Antibody Fv design against a DUF302 protein

The target is a DUF302 domain-containing protein from Pseudomonadota: MPDEKLKKLCDNATAAHARIQQEFITINPIVGVSQHMRQNGVPADAMTIECFGSDKRIILVLHDQAPDLISYQLTYKDKDPEKAFMRIPFSEMTADKLYELIKEYFA

The starting Fv, numbered sequentially along each chain: VH: EVHLLESGGNLVQPGGSLRLSCAASGFTGFVLKESWVRQAPGKGLEWVSGVHTIVDIADYADAVKGRFTITRDNSKNTLYLQMNSLRAEDTAIYYCAKVYGSVDGTFHTSWGQGTLVTVSS VL: DIQMTQSPSSLSASVGDRVTITCQASQDISSLLAWYQQKPGKAPELRIYDASKLHTGVPSRFSGSGSGTDFTFTISSLQPEDIATYYCQQYKSTLWTFGPGTKVDIK

In silico complex, binder last:
Amino acid sequence: MPDEKLKKLCDNATAAHARIQQEFITINPIVGVSQHMRQNGVPADAMTIECFGSDKRIILVLHDQAPDLISYQLTYKDKDPEKAFMRIPFSEMTADKLYELIKEYFA
Amino acid sequence: EVHLLESGGNLVQPGGSLRLSCAASGFTGFVLKESWVRQAPGKGLEWVSGVHTIVDIADYADAVKGRFTITRDNSKNTLYLQMNSLRAEDTAIYYCAKVYGSVDGTFHTSWGQGTLVTVSS
Amino acid sequence: DIQMTQSPSSLSASVGDRVTITCQASQDISSLLAWYQQKPGKAPELRIYDASKLHTGVPSRFSGSGSGTDFTFTISSLQPEDIATYYCQQYKSTLWTFGPGTKVDIK
């Protein structure tokens, strides 16, 4: 079920966010979830991770045609991505992996 | 402004092969889906093949499965259609079309001008 | 596959007439329907998306309505430059399908 995988990703993001907040004063991530692609005939959901005061953004995509993968990019708030998404198994996008991505990209 | 330009259309014998290209420029968003759509002379529009760009997975219409292969070269921002075992009914103008959008959920579809494929014995 | 039908296959009308074209889908496509105008020798051009929304720059004499399986495209006052073939297209499925087209001529 797409909702089950989206819920799991949200849980992992929540855990990563909590760890970032405990360990870093200057990294204050904001996690957003969008099902707007689905409302426009694209069978995918997105998660965005942004920080106040930065123009950086992480985009993660769950696409129905590749249900065992997460597609993601390290990109910017005001620029849409031009290059291909990186892809890893869904099971590997853990709370620890998200924590590492947030720490490394927003530091 | 997005511009799409198809090329590679030609006259070919039945059983022959062609490779079509679609070069793109001017993108301002996620490219979400890339498609080939054809139109036989005096006929309507027929979807042929597409790529779900985010996950790089291809789909094909039944009429072309096993004969056509859609591929993408990300470094050149170019979409390809390899057409093998061509038949007279494949004669058509081939358009590329791309769906793209922004994070605010506004999506657009742009079409190229088409390239003519003629399969004649 | 989602089958699309259109009525009529062709029509002739006078300048200033109201023109109505209908489109039916073989299953529920919500509002994920587009209308294209194609002039001879040219690529199709988007006029209406999401069943009823005008694409940028499209004259207000064009309109669309419907949801589910039944859709209508209207030109409120036919102009000479509106001579074209009009196609509906569903994009609920990633396997796009088009109606057979409606040829619109001026008497």

All structures and changes in binding here are computed predictions, not experimental observations.

Round 1 makes VH H52W/V103I. VH H52 rests against target H63 and Q65, while VH V103 only grazes target R57 and I59. The variant ranks far better and becomes the template. VH W52 keeps the histidine's partners and adds target V42 and P43. VH I103 meets target M37, A46 and I59 and forms a backbone hydrogen bond with S34. Covering more nonpolar surface probably helps, though this round cannot divide the credit.

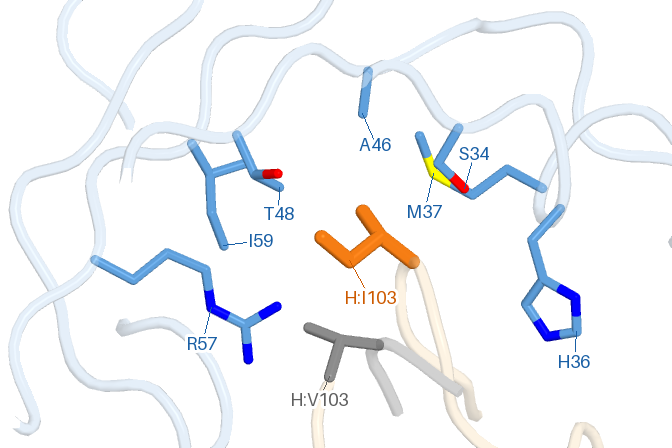
VH V103I near target M37, A46 and I59, with the old side chain gray, the new one orange and target residues blue. Dashes in these pictures mark polar contacts in a single prediction; the description keeps to bonds found in a majority of the models.

Round 2 pairs VH I54Q with VL L32I. VH I54 lies against target V61 and F85, with a backbone hydrogen bond to R87; VL L32 contacts target N40 and G41. The pair is expected to reduce affinity sharply and is dropped. VH Q54 retains those contacts and adds target M37 and S71, but VL I32 loses N40. Burying a polar amide among hydrophobic residues may be costly, as may loosening VL.

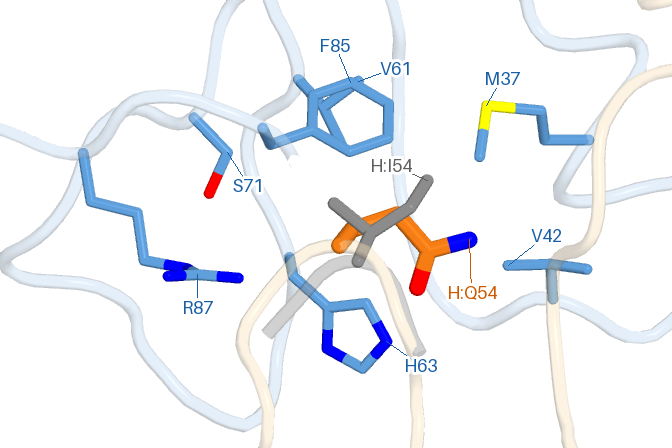
VH I54Q among target M37, V61, S71 and F85.

Round 3 tries VH G29Q/T31 threonine-for-valine (V31T) together with I57V/D59H. VH G29 brushes target D80, VH V31 has no stable partner, VH I57 contacts target Q65 and A66, and VH D59 just reaches Q65. This ranks better, and all four edits enter the template. VH H59 hydrogen-bonds to target Q65, VH V57 keeps only Q65, and the other two make little contact. The new bond is a plausible cause, but is not isolated.

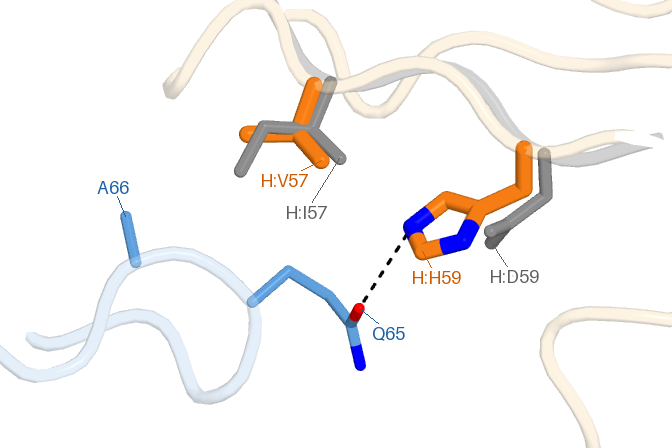
VH I57V/D59H beside target Q65 and A66.

Round 4 makes VH F30I/W52Y/I103V/F107L. In order, the old residues touch target P81 and F85; V42, P43, H63 and Q65; M37, A46 and I59; and H36, M37 and N40. Predicted affinity is about unchanged, so the template stays. VH V103 keeps its partners, while the others lose target P81, V42, H36 and M37 between them. Modest trimming seems tolerable here, perhaps because the side chains remain hydrophobic or aromatic.

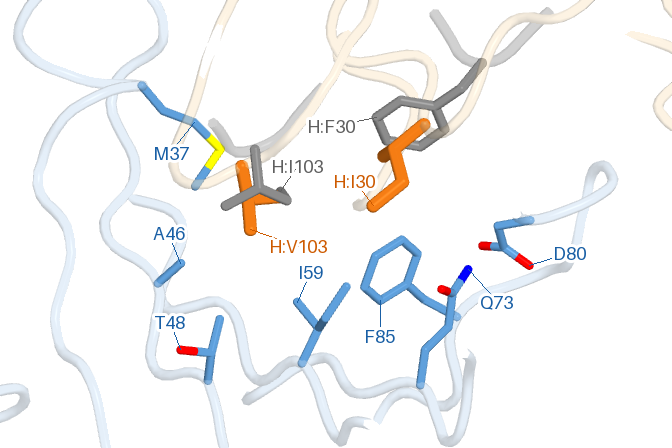
VH F30I/I103V with target M37, A46, I59 and F85.

Round 5 tests VH F30L alone, replacing a CDR-H1 ring that sits against target P81 and F85. The result is expected to be a stronger binder and becomes the template. VH L30 touches target F85 and D80, bonding to D80 backbone to backbone, while VH T28 and T31 gain hydrogen bonds to target E82. Leucine's shape apparently lets the two loops settle together, a benefit not seen in the isoleucine variant of round 4.

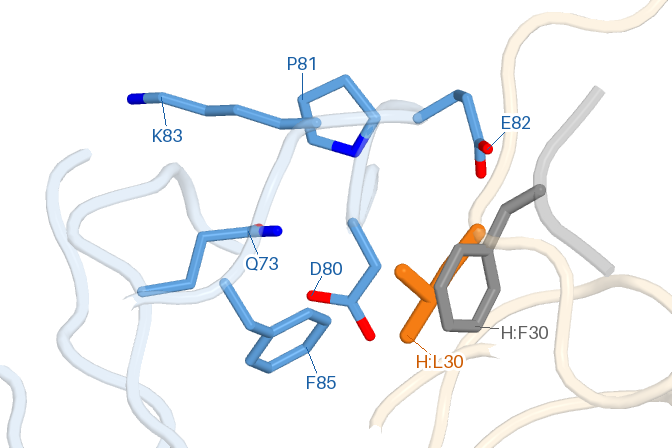
VH F30L near target D80, P81, E82 and F85.

Round 6 introduces VH F27L/I54Y. VH F27 leans on target E82, and VH I54 on target V61 and F85. The variant ranks far worse and is set aside. VH Y54 trades target F85 for H63, VH L27 makes a backbone hydrogen bond with target K83, and the backbone pairing with target D80 and E82 disappears. Either an oversized tyrosine or a disturbed CDR-H1 could be responsible.

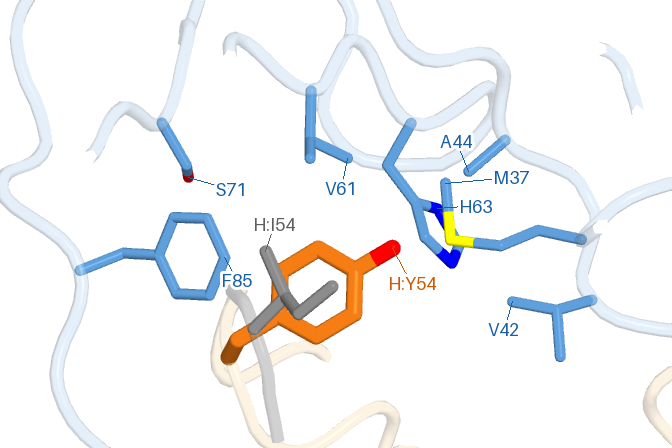
VH I54Y among target V61, H63 and F85.

Round 7 makes VH T28V/T31L. Both threonines hydrogen-bond to target E82, VH T28 through its backbone. A weaker binder is expected, and the template is kept. Neither replacement holds E82, and VH L30 and S102 lose their bonds to target D80. The small polar threonines probably support the pairing with this acidic loop in a way that nonpolar side chains cannot.

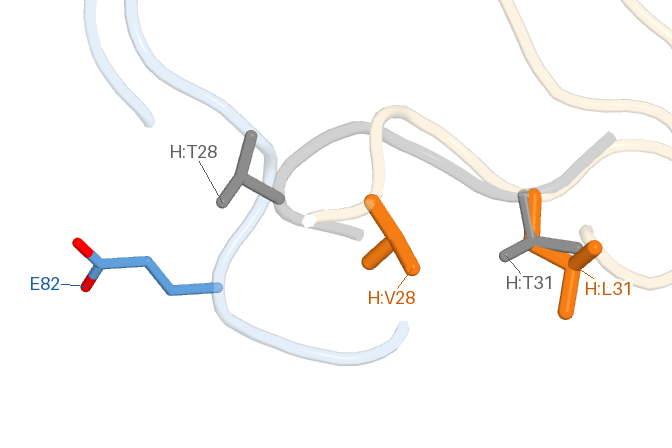
VH T28V/T31L beside target E82.

Round 8 isolates VH I103V. The isoleucine contacts target M37 and I59, with a backbone hydrogen bond to D80. It ranks about level with the template, which keeps isoleucine. Valine preserves these contacts and also reaches target A46, so the extra carbon seems dispensable. This hints that VH H52W drove round 1, although the background has since changed.

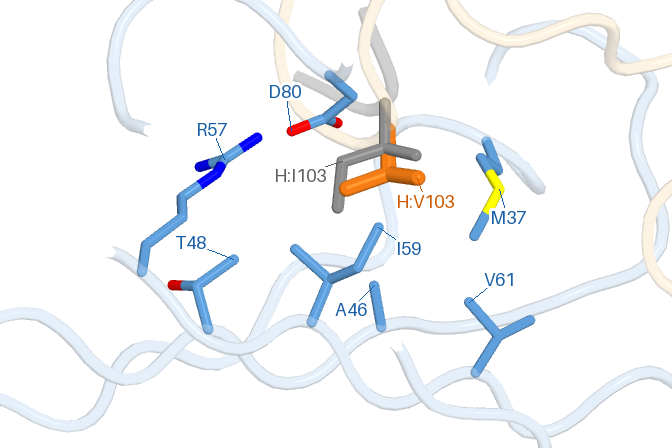
VH I103V near target M37, A46, I59 and D80.

Round 9 combines VH L30F/W52E/I54Q/V55F. The old residues contact, respectively, target D80 and F85; V42, P43, H63 and Q65; V61 and F85; and H63 and A66. These edits are expected to reduce affinity and are not carried forward. The pose shifts: VH F55 spreads over more surface, but VH E52 gives up target P43 and Q65, and CDR-H1 loses its bonds to target E82. The added surface apparently fails to repay those losses.

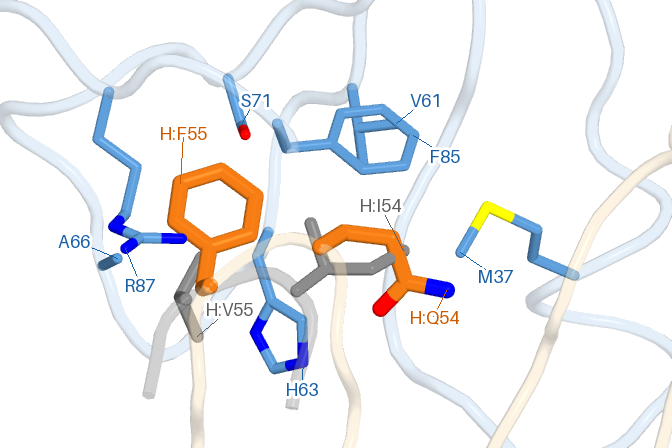
VH I54Q/V55F with target V61, H63, A66, F85 and R87.

Round 10 tries VH T53A/D104T. VH T53 skims target R87; VH D104 forms a salt bridge with target R57 but lies near the like-charged D80. The ranking hardly moves, and the template stands. VH A53 remains marginal, while VH T104 and S102 hydrogen-bond to target R57. These bonds and relief from repulsion may offset the lost salt bridge.

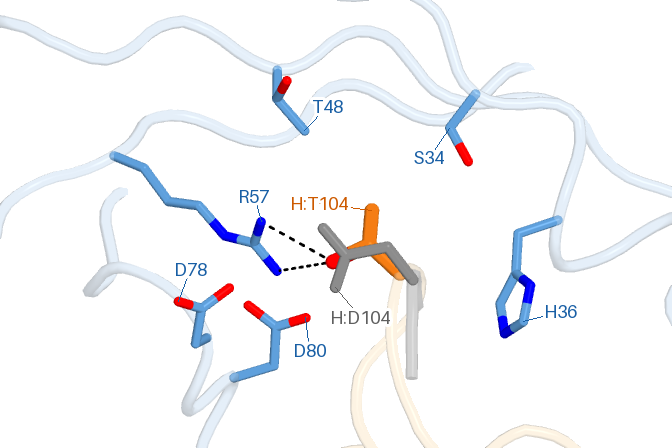
VH D104T near target R57 and D80.

Round 11 makes VH F27D/T53S/D104E and VL T94Q. VH F27 contacts target E82 and VH D104 pairs with target R57, while VH T53 and VL T94 lightly touch target R87 and Q65, respectively. The variant ranks worse and is dropped. The salt bridge and light contacts survive, but VH D27 has no lasting partner and backbone bonds to target E82 are lost. Placing a carboxylate near an acidic loop is a likely problem.

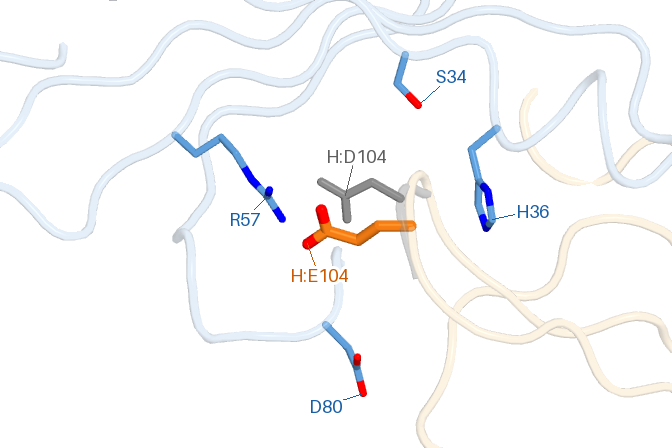
VH D104E near target R57 and D80.

Round 12 introduces VH Q29L/L32F/D56E/H108K. VH Q29 bonds to the backbone of target K79, VH L32 contacts target V42, VH D56 grazes target R87, and VH H108 has no regular contact. Expected affinity stays much the same, as does the template. VH F32 adds target M37, and VH E56 forms a salt bridge with R87, but hydrogen bonds from VH positions 29 and 102 vanish. Gains and losses may cancel.

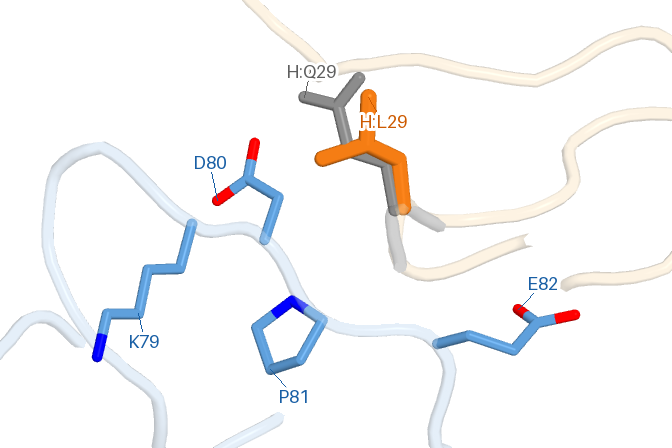
VH Q29L along target K79, D80, P81 and E82.

Round 13 makes VH T28I/L30Y/I103G and VL Y91L. VH T28 and L30 pair with the backbone of target E82 and D80, VH I103 covers target M37 and I59, and VL Y91 brushes target N40 and G41. This is expected to be a much weaker binder and is discarded. VH I28 and G103 disengage, VH Y30 holds only target P81, and the salt bridge to target R57 breaks. Loosening CDR-H1 and CDR-H3 together probably explains the drop.

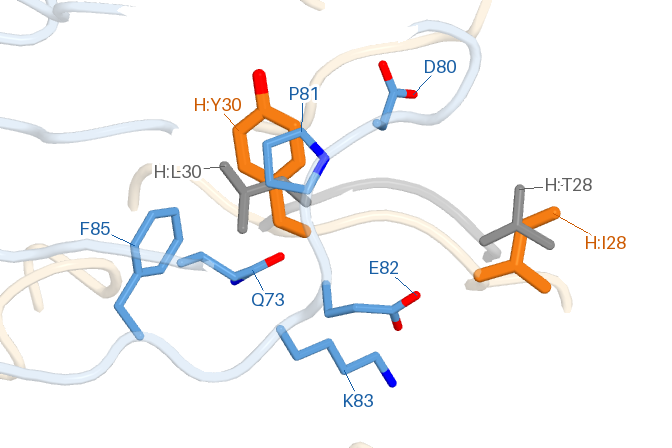
VH T28I/L30Y near target D80, P81, E82 and F85.

Round 14 tries VH Q29G/W52L. VH Q29 bonds to target K79, and VH W52 spans target V42, P43, H63 and Q65. The pair ranks far worse, leaving the template in place. VH L52 scarcely reaches H63 and Q65, and CDR-H1 loses hydrogen bonds to target K79, D80 and E82. Leucine seems unable to replace the broad ring, and glycine's flexibility may add to the cost.

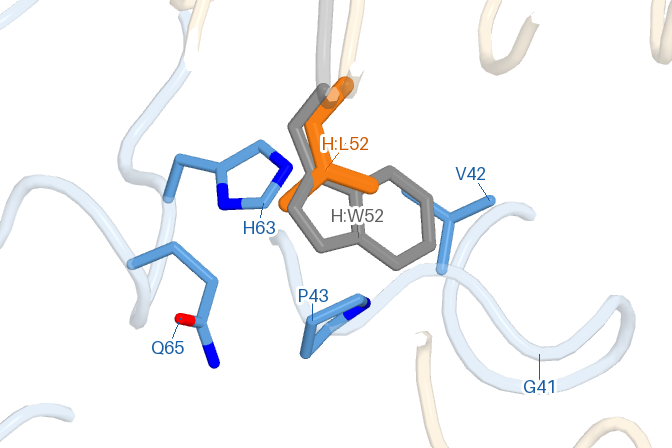
VH W52L among target V42, P43, H63 and Q65.

Round 15 combines VH L30S/T31F/W52N/I54A. The first two positions hold target D80, F85 and E82; the others cover the target patches around P43 and V61. A large reduction in affinity is expected, and the edits are rejected. The variant cannot be placed reliably on the target, so its contacts offer no explanation. Removing several hydrophobic anchors at once is a plausible cause.

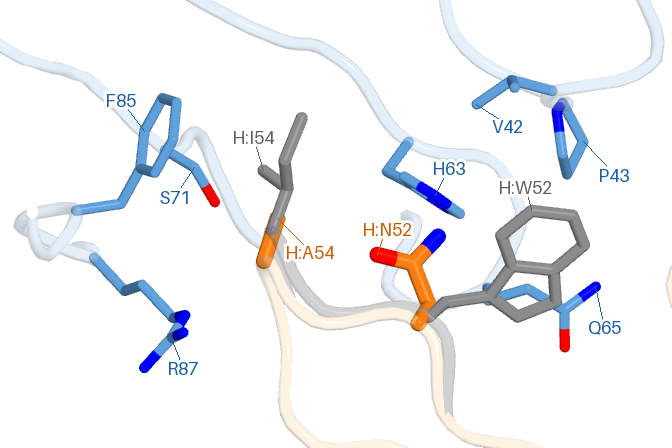
VH W52N/I54A, laid onto the template's pose, near target V42, P43, H63 and F85.

Round 16 tests VH Q29Y, replacing the glutamine that bonds to the backbone of target K79. It ranks about the same, and the template is retained. VH Y29 lies against K79 instead, while VH T28 loses its backbone bond to target E82. The ring's contact may compensate, and neither hydrogen bond appears indispensable.

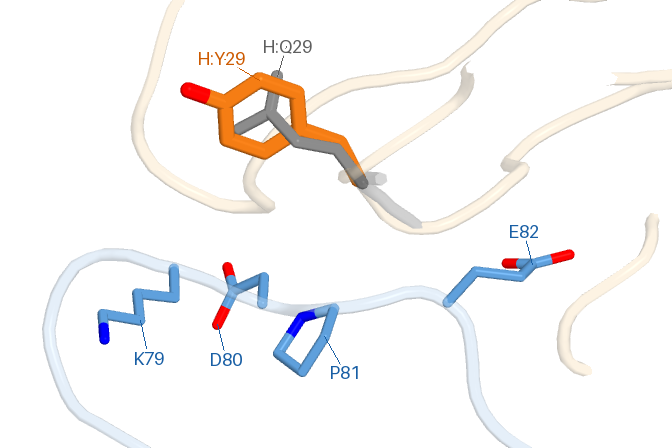
VH Q29Y beside target K79, D80, P81 and E82.

The best design is the template from round 5, carrying VH G29Q/F30L/V31T/H52W/I57V/D59H/V103I. It ranks far better than the start, and its interface is predicted with confidence: VH: EVHLLESGGNLVQPGGSLRLSCAASGFTQLTLKESWVRQAPGKGLEWVSGVWTIVDVAHYADAVKGRFTITRDNSKNTLYLQMNSLRAEDTAIYYCAKVYGSIDGTFHTSWGQGTLVTVSS VL: DIQMTQSPSSLSASVGDRVTITCQASQDISSLLAWYQQKPGKAPELRIYDASKLHTGVPSRFSGSGSGTDFTFTISSLQPEDIATYYCQQYKSTLWTFGPGTKVDIK

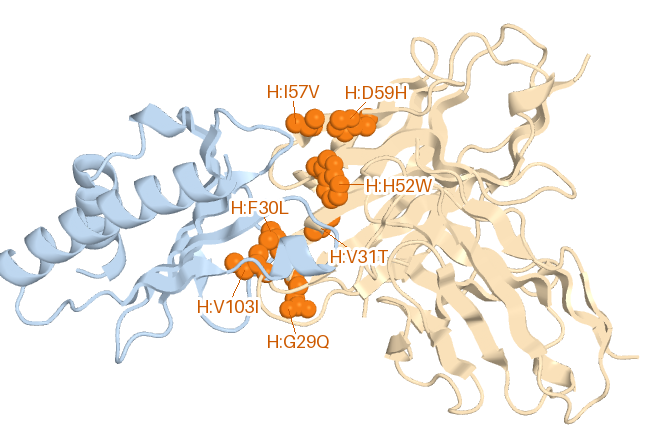
The final complex, with the target pale blue, the binder pale orange and side chains changed from the start as orange spheres.

The predictions favor an interface carried mainly by VH. In CDR-H2, they favor a large aromatic at VH 52 across target V42, P43, H63 and Q65, isoleucine at VH 54 against target V61 and F85, and possibly a hydrogen-bonding side chain at VH 59 for target Q65. In CDR-H1, leucine at VH 30 has the most direct support, with VH F27, T28 and T31 helping to engage the target's D80 to E82 loop. In CDR-H3, isoleucine or valine at VH 103 suits target M37 and I59, an acidic or polar VH 104 suits target R57, and a hydrophobic VH 107 sits against target N40.

The predictions disfavor non-aromatic residues at VH 52, polar, tiny or bulky ones at VH 54, glycine at VH 103, an acid at VH 27, and hydrophobic replacements for the CDR-H1 threonines. These cautions come from combined edits, so each is an inference. Extra contacts alone are no guarantee of higher predicted affinity.